The target is a lipocalin-like domain-containing protein from Chitinophaga, possibly just one domain of the full protein. The binder is a nanobody.

Target sequence: MKHMLYITIFTLLLSCSKNKAHINEPLLGKWQLSINAYSIGGPIQEHAADPAKPVIVEFKKDGTYTNSADSKYTQYSADGNRIKLTGPGATSVTLQFTITGTTLMLTPIEPMCIEGCYTKYNAVK

Starting nanobody: QVQLVESGGGLVQAGGSLRLSCAASGFTLSNYNTYWYRQAPGKEREWVAAIYRIRGITRYADSVKGRFTISRDNAKNTVYLQMNSLKPEDTAVYYCNVQGIGRRGELLNYWGQGTQVTVSA

Modelled complex:
């Protein structure tokens, strides 16, 4: 369970008990898209993002979300290993997230891709 | 505004044919996988056919193979379902669905409103 501490945060309460300078909020900040993965009729294939056209997503402490390639979603909430994105006039989506080192992986789970899909990001700074 | 609009449903006798259309606006349809589903009264929605992004590989449920053909016209941003040799058990509301992640990580999952197909004995 202690190895799950960084996952068991829901609702913020854990972050209030300690200084959160570097360990309490691993999702916060900017992330640059590095990989899209999807099917073209067979197994999922990874496709590298174009570094000349960077895509940045940002999760802010106040619940604000931005994606430089997609303005539909403007807010997020995180609970466990899941993120719910919302925006004016947009149907919400739920993503599962995994952070490994400086890599963030997002997987749509509601709604989900029938053949599976995911995106990977590298931390910015 | 992103939208999917199905059309082409109607009443047809068994053995007949119909062609359904799914017209997309607000995004480029060939950048995503497109699916046809159907739902008969009192039954769960079931997958019928898929056409995949990029090369347009197609797949079909066993119950429609050889009778239905999915196709895409990129210039019209439209996917079609040609339904031949129709049977009463093909009676359902047919839905077009587009889902996936775009090349820049954008998320899509859109459903049309559906079009009724009724096949009389």
């Amino acid at each position: 369970m202690k190895h799950m501490l960084y996952i068991t945060i829901f609702t913020l309460l854990l972050s209030c008990s300690k200084n959160k300078a570097h360990i309490n909020e691993p999702l916060l900040g900017k992330w640059q898209l590095s990989i899209n993965a999807y099917s073209i009729g067979g197994p999922i294939q990874e496709h590298a993002a174009d570094p000349a056209k960077p895509v940045i997503v940002e999760f802010k402490k106040d619940g604000t979300y931005t994606n430089s390639a997609d303005s539909k979603y403007t807010q997020y909430s995180a609970d466990g290993n899941r993120i719910k994105l919302t925006g004016p006039g947009a149907t919400s989506v739920t993503l599962q997230f995994t952070i490994t080192g400086t890599t963030l992986m997002l997987t749509p789970i509601e709604p989900m891709c029938i053949e599976g899909c995911y995106t990977k990001y590298n931390a910015v700074k | 505004q992103v939208q999917l609009v199905e059309s082409g449903g109607g009443l047809v006798q068994a053995g007949g044919s119909l062609r359904l259309s799914c017209a997309a606006s607000g995004f480029t349809l060939s950048n995503y996988n497109t699916y046809w589903y159907r739902q008969a009264p009192g039954k769960e929605r079931e997958w019928v056919a898929a056409i995949y992004r990029i090369r347009g590989i197609t797949r079909y449920a066993d119950s429609v193979k050889g009778r239905f053909t999915i196709s895409r016209d990129n210039a019209k941003n439209t996917v079609y379902l040609q339904m031949n040799s129709l049977k009463p058990e093909d009676t359902a509301v047919y839905y077009c669905n587009v889902q996936g992640i775009g090349r820049r990580g954008e998320l899509l999952n859109y459903w049309g409103q559906g079009t009724q197909v009724t096949v009389s004995a």

The site spans strands and loops of the target. It includes the stretch from Asn36 to Gly42, a loop from Pro111 to Glu115, and hydrophobic strand residues such as Val55, Val93 and Pro108. Numbering is sequential along each chain and follows no antibody scheme. All structures and binding effects here are computed, not measured.

## Variant 1: positions 52 and 57

In the binder's CDR2, tyrosine 52 goes to tryptophan and isoleucine 57 to glutamine. Tyr52 lies against target Ile40, Gly41 and Glu115 and hydrogen-bonds to that glutamate, while Ile57 only grazes Ile40 and Gly41.

Computed binding goes down sharply, and the starting design remains the current lead. No reliable pose emerges. Tryptophan is bulkier and lacks the tyrosine hydroxyl, a plausible cause, though the glutamine may contribute.

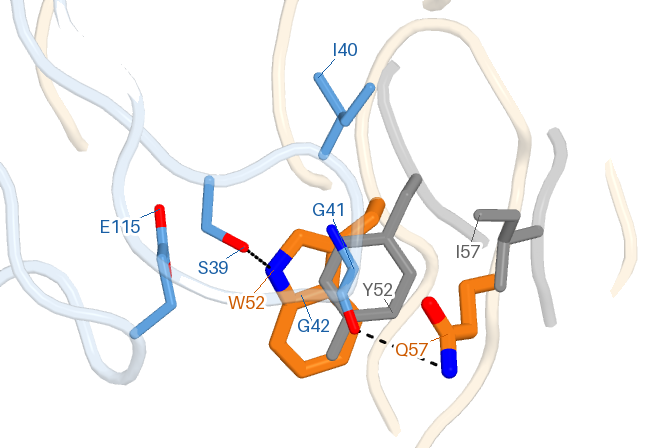
Tyrosine 52 to tryptophan and isoleucine 57 to glutamine, with old side chains gray, new ones orange, and target residues including Ile40, Gly41 and Glu115 blue. The close-ups each come from a single predicted structure, whose polar contacts are dashed; the discussion ignores those that don't recur across predictions.

## Variant 2: positions 102 and 104

CDR3 receives glycine 102 to serine and arginine 104 to lysine. Gly102 sits at the edge of contact with target Asn36, and Arg104 rests on target Val55 and Ala69.

The pair is strongly disfavored by the calculation, which cannot place the binder with confidence. Serine may restrict a turn that needs glycine, or lysine may cover the target less well than arginine's flat guanidinium group.

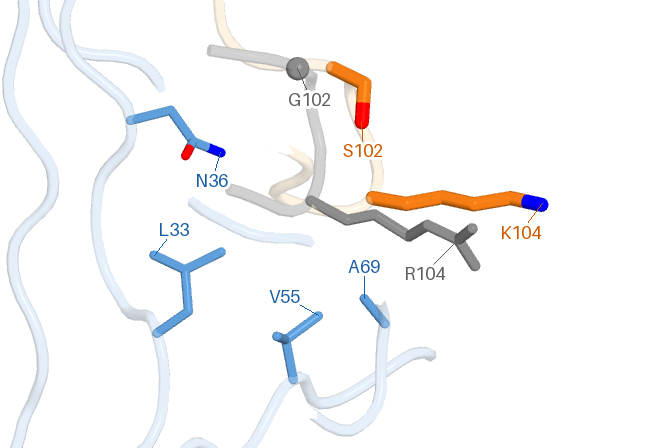
Glycine 102 to serine and arginine 104 to lysine, with target Leu33, Asn36, Val55 and Ala69.

## Variant 3: positions 104 and 105

Arginine 104 to lysine now comes with glycine 105 to leucine. The arginine covers target Val55 and Ala69, and the glycine brushes target Leu33, Asn36 and Thr119.

This variant is expected to be a much weaker binder, and its pose is uncertain. Lysine is a suspect shared with variant 2, but leucine could also crowd a spot that previously held no side chain.

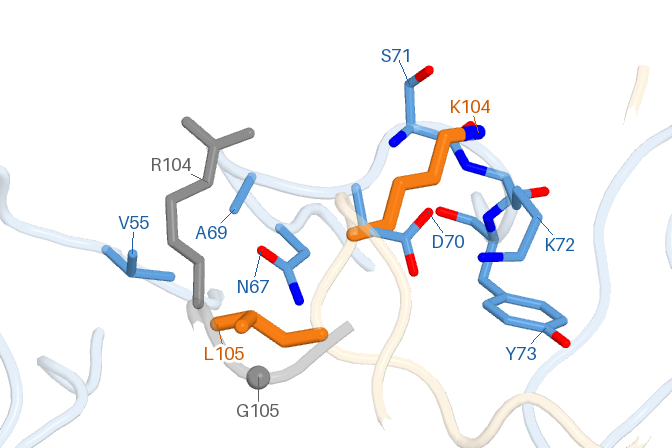
Arginine 104 to lysine and glycine 105 to leucine, laid onto the earlier design's pose near target Val55, Ala69 and Asp70.

## Variant 4: positions 53 and 105

The substitutions are arginine 53 to tyrosine and glycine 105 to aspartate. Arg53, in CDR2, leans on target Tyr38, while Gly105 lightly meets target Leu33, Asn36 and Thr119.

By the score, the result is far inferior to the current lead. There is no dependable structure to inspect. The pair removes a positive charge and adds a negative one close to the target surface, and either could be costly.

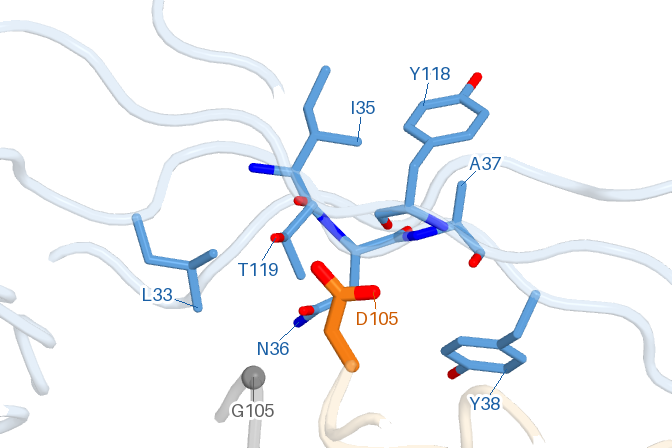
Glycine 105 to aspartate, laid onto the earlier design's pose near target Leu33, Asn36 and Thr119.

## Variant 5: position 53

Arginine 53 to lysine is made alone, changing the side chain that lies against target Tyr38.

The variant is predicted to bind much more weakly, with no trustworthy pose. Since lysine keeps the charge, arginine probably supplies something more, such as its reach or a planar group suited to an aromatic neighbor.

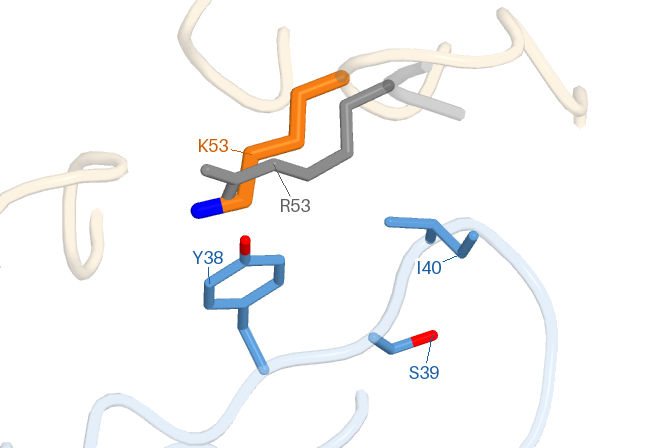
Arginine 53 to lysine beside target Tyr38, Ser39 and Ile40.

## Variant 6: positions 99 and 109

At the two ends of CDR3, glutamine 99 goes to valine and asparagine 109 to histidine. Gln99 touches target Ile114 and hydrogen-bonds to its backbone, and Asn109 contacts target Pro111.

Computed binding goes up, and this variant becomes the current lead. Val99 and His109 both rest on Pro111. The glutamine's hydrogen bond is gone, as is the contact between binder Ile101 and target Tyr118. A compact hydrophobe and a ring may suit the nonpolar proline better than two amides do, but their separate contributions are unknown.

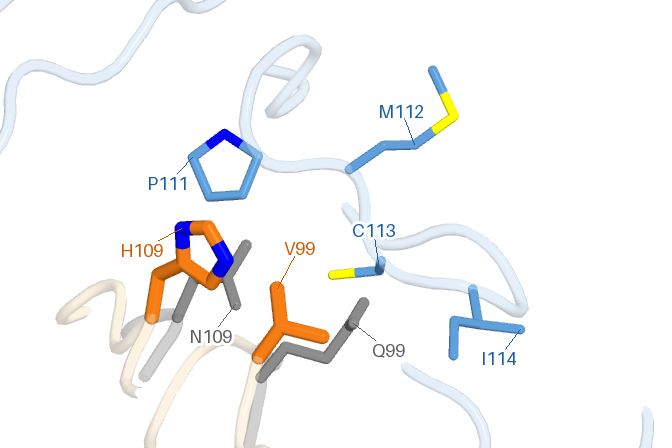
Glutamine 99 to valine and asparagine 109 to histidine, with target Pro111 through Ile114.

## Variant 7: positions 52 and 53

Tyrosine 52 to isoleucine is combined with arginine 53 to lysine. The tyrosine contacts target Ile40 and Gly41 and hydrogen-bonds to Glu115, and the arginine meets target Tyr38.

The calculation strongly disfavors the combination. Ile52 still touches Ile40 and Glu115 but loses Gly41 and the hydrogen bond, while Lys53 stays on Tyr38. Among other rearrangements, binder Asn33 loses its bond to the target Ser39 backbone. The missing polar contacts may matter, although lysine was already costly alone.

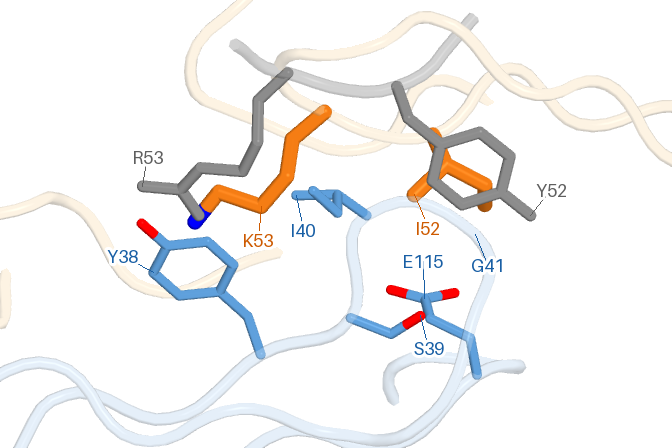
Tyrosine 52 to isoleucine and arginine 53 to lysine, with target Tyr38, Ile40, Gly41 and Glu115.

## Variant 8: positions 52 and 53

Here tyrosine 52 and arginine 53 both go to tryptophan. Between them, the old residues cover target Tyr38, Ile40, Gly41 and Glu115.

A much weaker binder is expected, and the complex cannot be modelled reliably. Adjacent indole rings may be too large for this surface, and neither reproduces the hydroxyl or guanidinium it replaces.

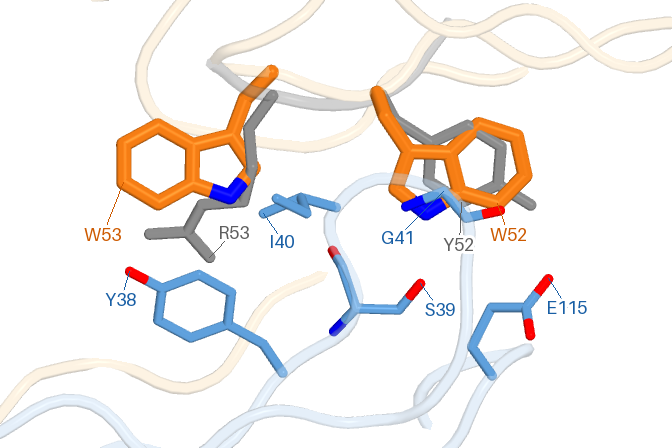
Tyrosine 52 and arginine 53 to tryptophan, laid onto the earlier design's pose near target Tyr38, Ile40 and Glu115.

## Variant 9: position 33

In CDR1, asparagine 33 goes to leucine. The asparagine hydrogen-bonds to the backbone of target Ser39.

Computed binding drops steeply. Leu33 cannot make that bond and only skims target Ile114 and Glu115. Some contacts appear elsewhere, including binder Arg55 on target Ile40, but binder Ile101 and Arg103 both let go of target Asn36. The small amide may help align the wider interface.

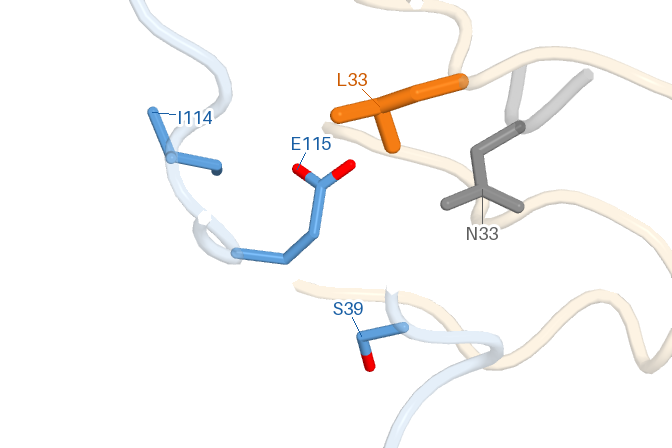
Asparagine 33 to leucine, with target Ser39, Ile114 and Glu115.

## Variant 10: position 105

Glycine 105 to proline is the only substitution. The glycine makes marginal contact with target Leu33, Asn36 and Thr119.

This variant is far inferior by the score. Pro105 settles against target Leu33 and Val55, but the pose shifts. Binder framework residues Tyr37 and Arg45 gain hydrogen bonds to the target backbone, while binder Tyr52 leaves target Ile40 and binder Arg53 leaves target Tyr38. The rigid ring probably reshapes CDR3 at the expense of CDR2's fit.

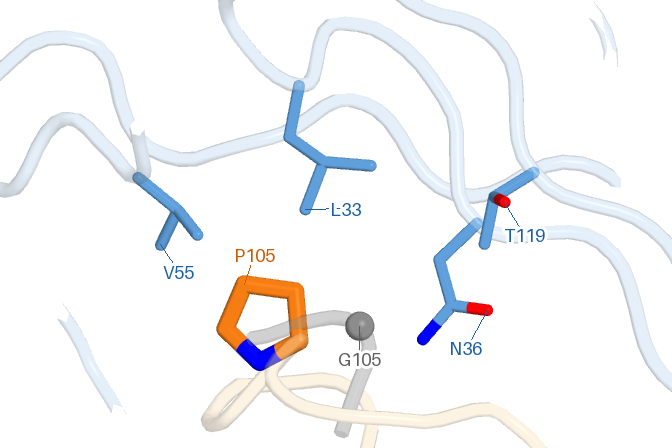
Glycine 105 to proline among target Leu33, Asn36, Val55 and Thr119.

## Variant 11: position 107

Leucine 107 goes to phenylalanine in CDR3. In the current lead, the leucine sits on target Val93, Pro108 and Pro111, and its backbone hydrogen-bonds to target Lys72.

The variant is predicted to bind more tightly and takes over as the current lead. Phe107 keeps the same partners, and binder Val99 gains a contact with target Cys113. The broader aromatic side chain probably fills this hydrophobic patch more completely.

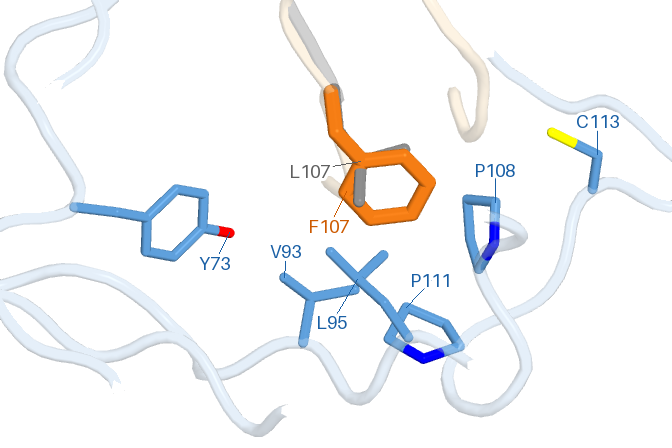
Leucine 107 to phenylalanine, with target Val93, Leu95, Pro108 and Pro111.

## Variant 12: positions 53 and 109

Arginine 53 to lysine is paired with histidine 109 to glutamate. The old residues contact target Tyr38 and Pro111, respectively.

Computed binding goes down. Both replacements keep those partners, so the contacts do not explain the loss. It agrees with the earlier cost of lysine, and a carboxylate beside nonpolar Pro111 may also be unfavorable.

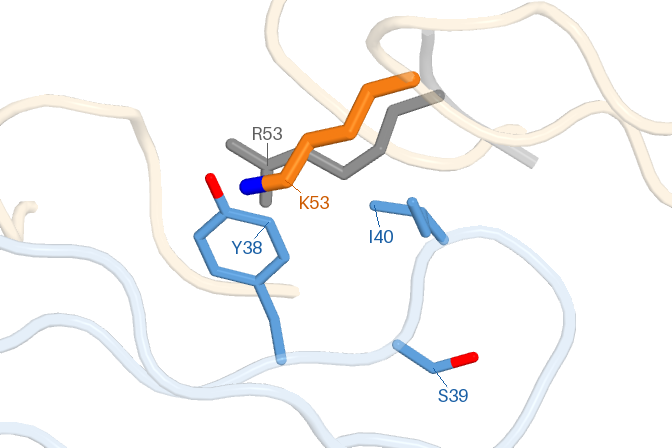
Arginine 53 to lysine, with target Tyr38, Ser39 and Ile40.

## Variant 13: position 54

Isoleucine 54 to valine shortens a CDR2 side chain that rests on target Ile40.

Computed binding is essentially unchanged, and the current lead keeps its isoleucine. Val54 still reaches Ile40, suggesting that the extra carbon adds little.

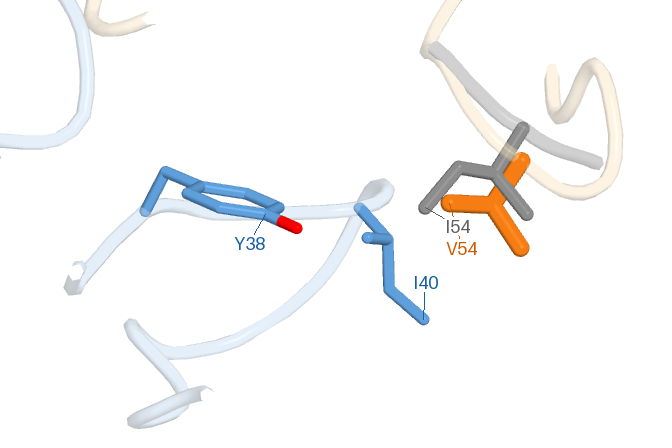
Isoleucine 54 to valine beside target Tyr38 and Ile40.

## Variant 14: positions 52 and 102

Tyrosine 52 goes to arginine and glycine 102 to glutamate. Tyr52 spans target Ile40, Gly41 and Glu115, and Gly102 just reaches target Asn36.

The pair is heavily disfavored by the calculation and yields no convincing pose. Losing the aromatic ring could be responsible, as could forcing a charged side chain into CDR3 close to the target strand.

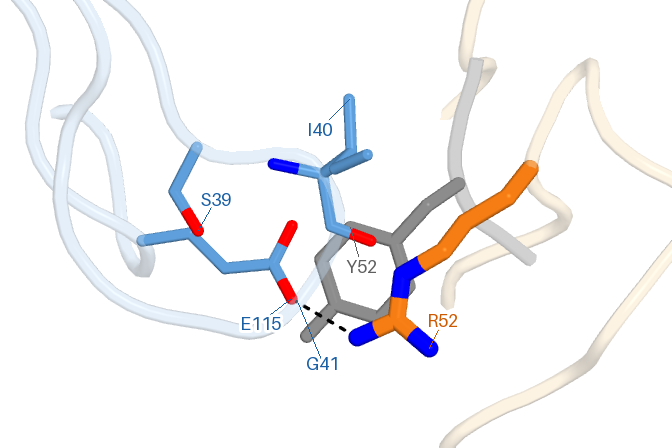
Tyrosine 52 to arginine, with target Ser39, Ile40, Gly41 and Glu115.

## Variant 15: positions 101 and 103

CDR3 takes isoleucine 101 to leucine and arginine 103 to proline. Ile101 contacts target Asn36, Tyr38, Cys117 and Thr119, while Arg103 bonds to Asn36 through its own backbone.

This variant is expected to be a stronger binder, and both substitutions enter the current lead. Leu101 lies on target Cys117, Tyr118 and Thr119. Pro103 keeps the backbone bond to Asn36 and binder Gly102 adds another, though binder Val99 loses target Cys113. Proline may hold the turn in a bonding shape, or leucine's different branching may let it settle; the effects are not separated.

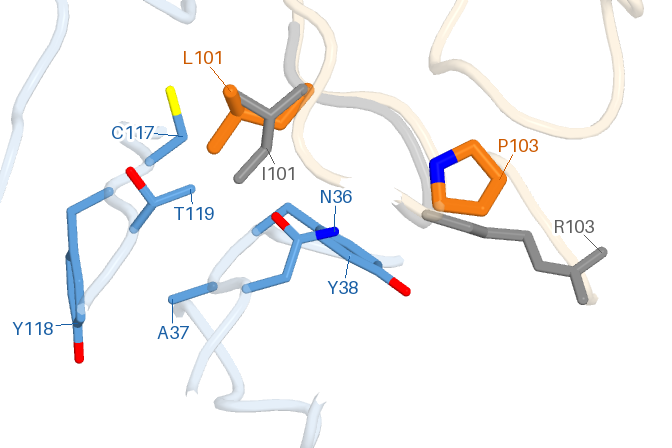
Isoleucine 101 to leucine and arginine 103 to proline, with target Asn36, Cys117, Tyr118 and Thr119.

## Variant 16: positions 52 and 107

Tyrosine 52 to arginine accompanies phenylalanine 107 to leucine. The tyrosine touches target Ile40 and Gly41 and hydrogen-bonds to Glu115. The phenylalanine covers target Val93, Pro108 and Pro111.

The result is predicted to bind far more weakly. Arg52 forms a salt bridge with Glu115, but binder Tyr35 loses its hydrogen bond and packing with that glutamate. Leu107 no longer reaches Pro111. Undoing variant 11 probably explains part of the drop, and the salt bridge may displace a better arrangement of two tyrosines.

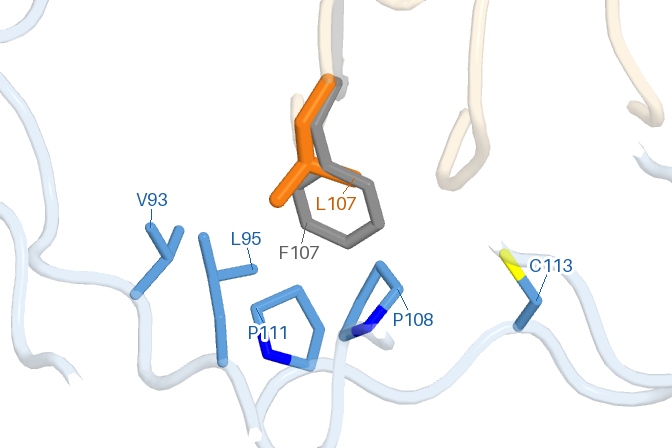
Phenylalanine 107 to leucine, with target Val93, Pro108 and Pro111.

## Variant 17: position 53

Arginine 53 goes to methionine. In the current lead, the arginine lies against target Tyr38 and Ile40.

The variant is inferior by the score and is set aside. Met53 touches both residues, so the contacts alone give no reason. Together with the lysine results, this suggests that neither a long flexible chain nor a positive charge fully replaces the guanidinium group.

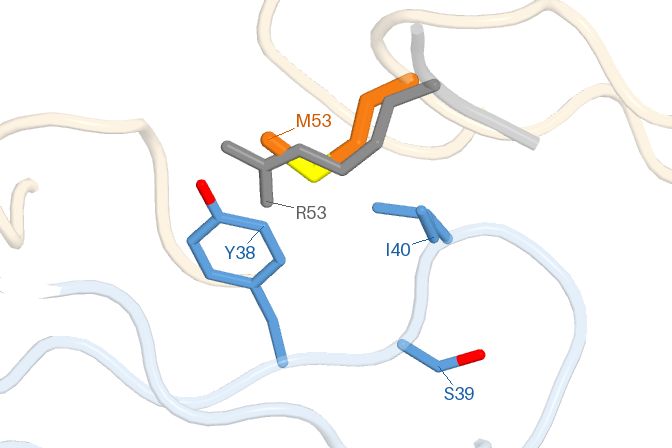
Arginine 53 to methionine beside target Tyr38, Ser39 and Ile40.

## The resulting design

Variant 15 is the best overall, with a confidently modelled interface and computed binding far above that of the start. It carries glutamine 99 to valine, isoleucine 101 to leucine, arginine 103 to proline, leucine 107 to phenylalanine and asparagine 109 to histidine, all in CDR3.

Final nanobody: QVQLVESGGGLVQAGGSLRLSCAASGFTLSNYNTYWYRQAPGKEREWVAAIYRIRGITRYADSVKGRFTISRDNAKNTVYLQMNSLKPEDTAVYYCNVVGLGPRGEFLHYWGQGTQVTVSA

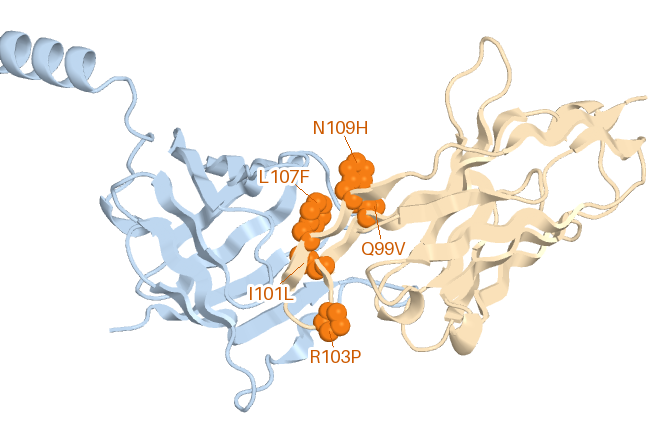
The whole final complex, with the target pale blue, the binder pale orange and side chains that differ from the start as orange spheres.

## What this target wants

In CDR1 and CDR2, the predictions favor the starting chemistry. The binder's Asn33 and Arg59 hydrogen-bond to the target backbone at Ser39 and Gly41, its Tyr35 and Tyr52 both bond to target Glu115, and its Arg53 lies on target Tyr38 and Ile40. Binder position 54 accepts either isoleucine or valine.

In CDR3, they favor mostly nonpolar side chains against the target's hydrophobic surface. The clearest case is Phe107 on target Val93, Pro108 and Pro111. Val99 with His109, by target Ile114 and Pro111, is supported only as a pair. So is Leu101 with Pro103, where the leucine covers target Cys117 through Thr119 and the turn bonds to target Asn36.

The predictions argue against leucine at binder position 33, lysine or methionine at 53, and proline at 105. Every variant replacing Tyr52, Gly102 or Arg104 is also strongly disfavored, though always alongside another substitution. The favored binder keeps the glycines at 102 and 105 and improves its hydrophobic fit without disturbing the hydrogen bonds to target Asn36, Ser39 and Glu115.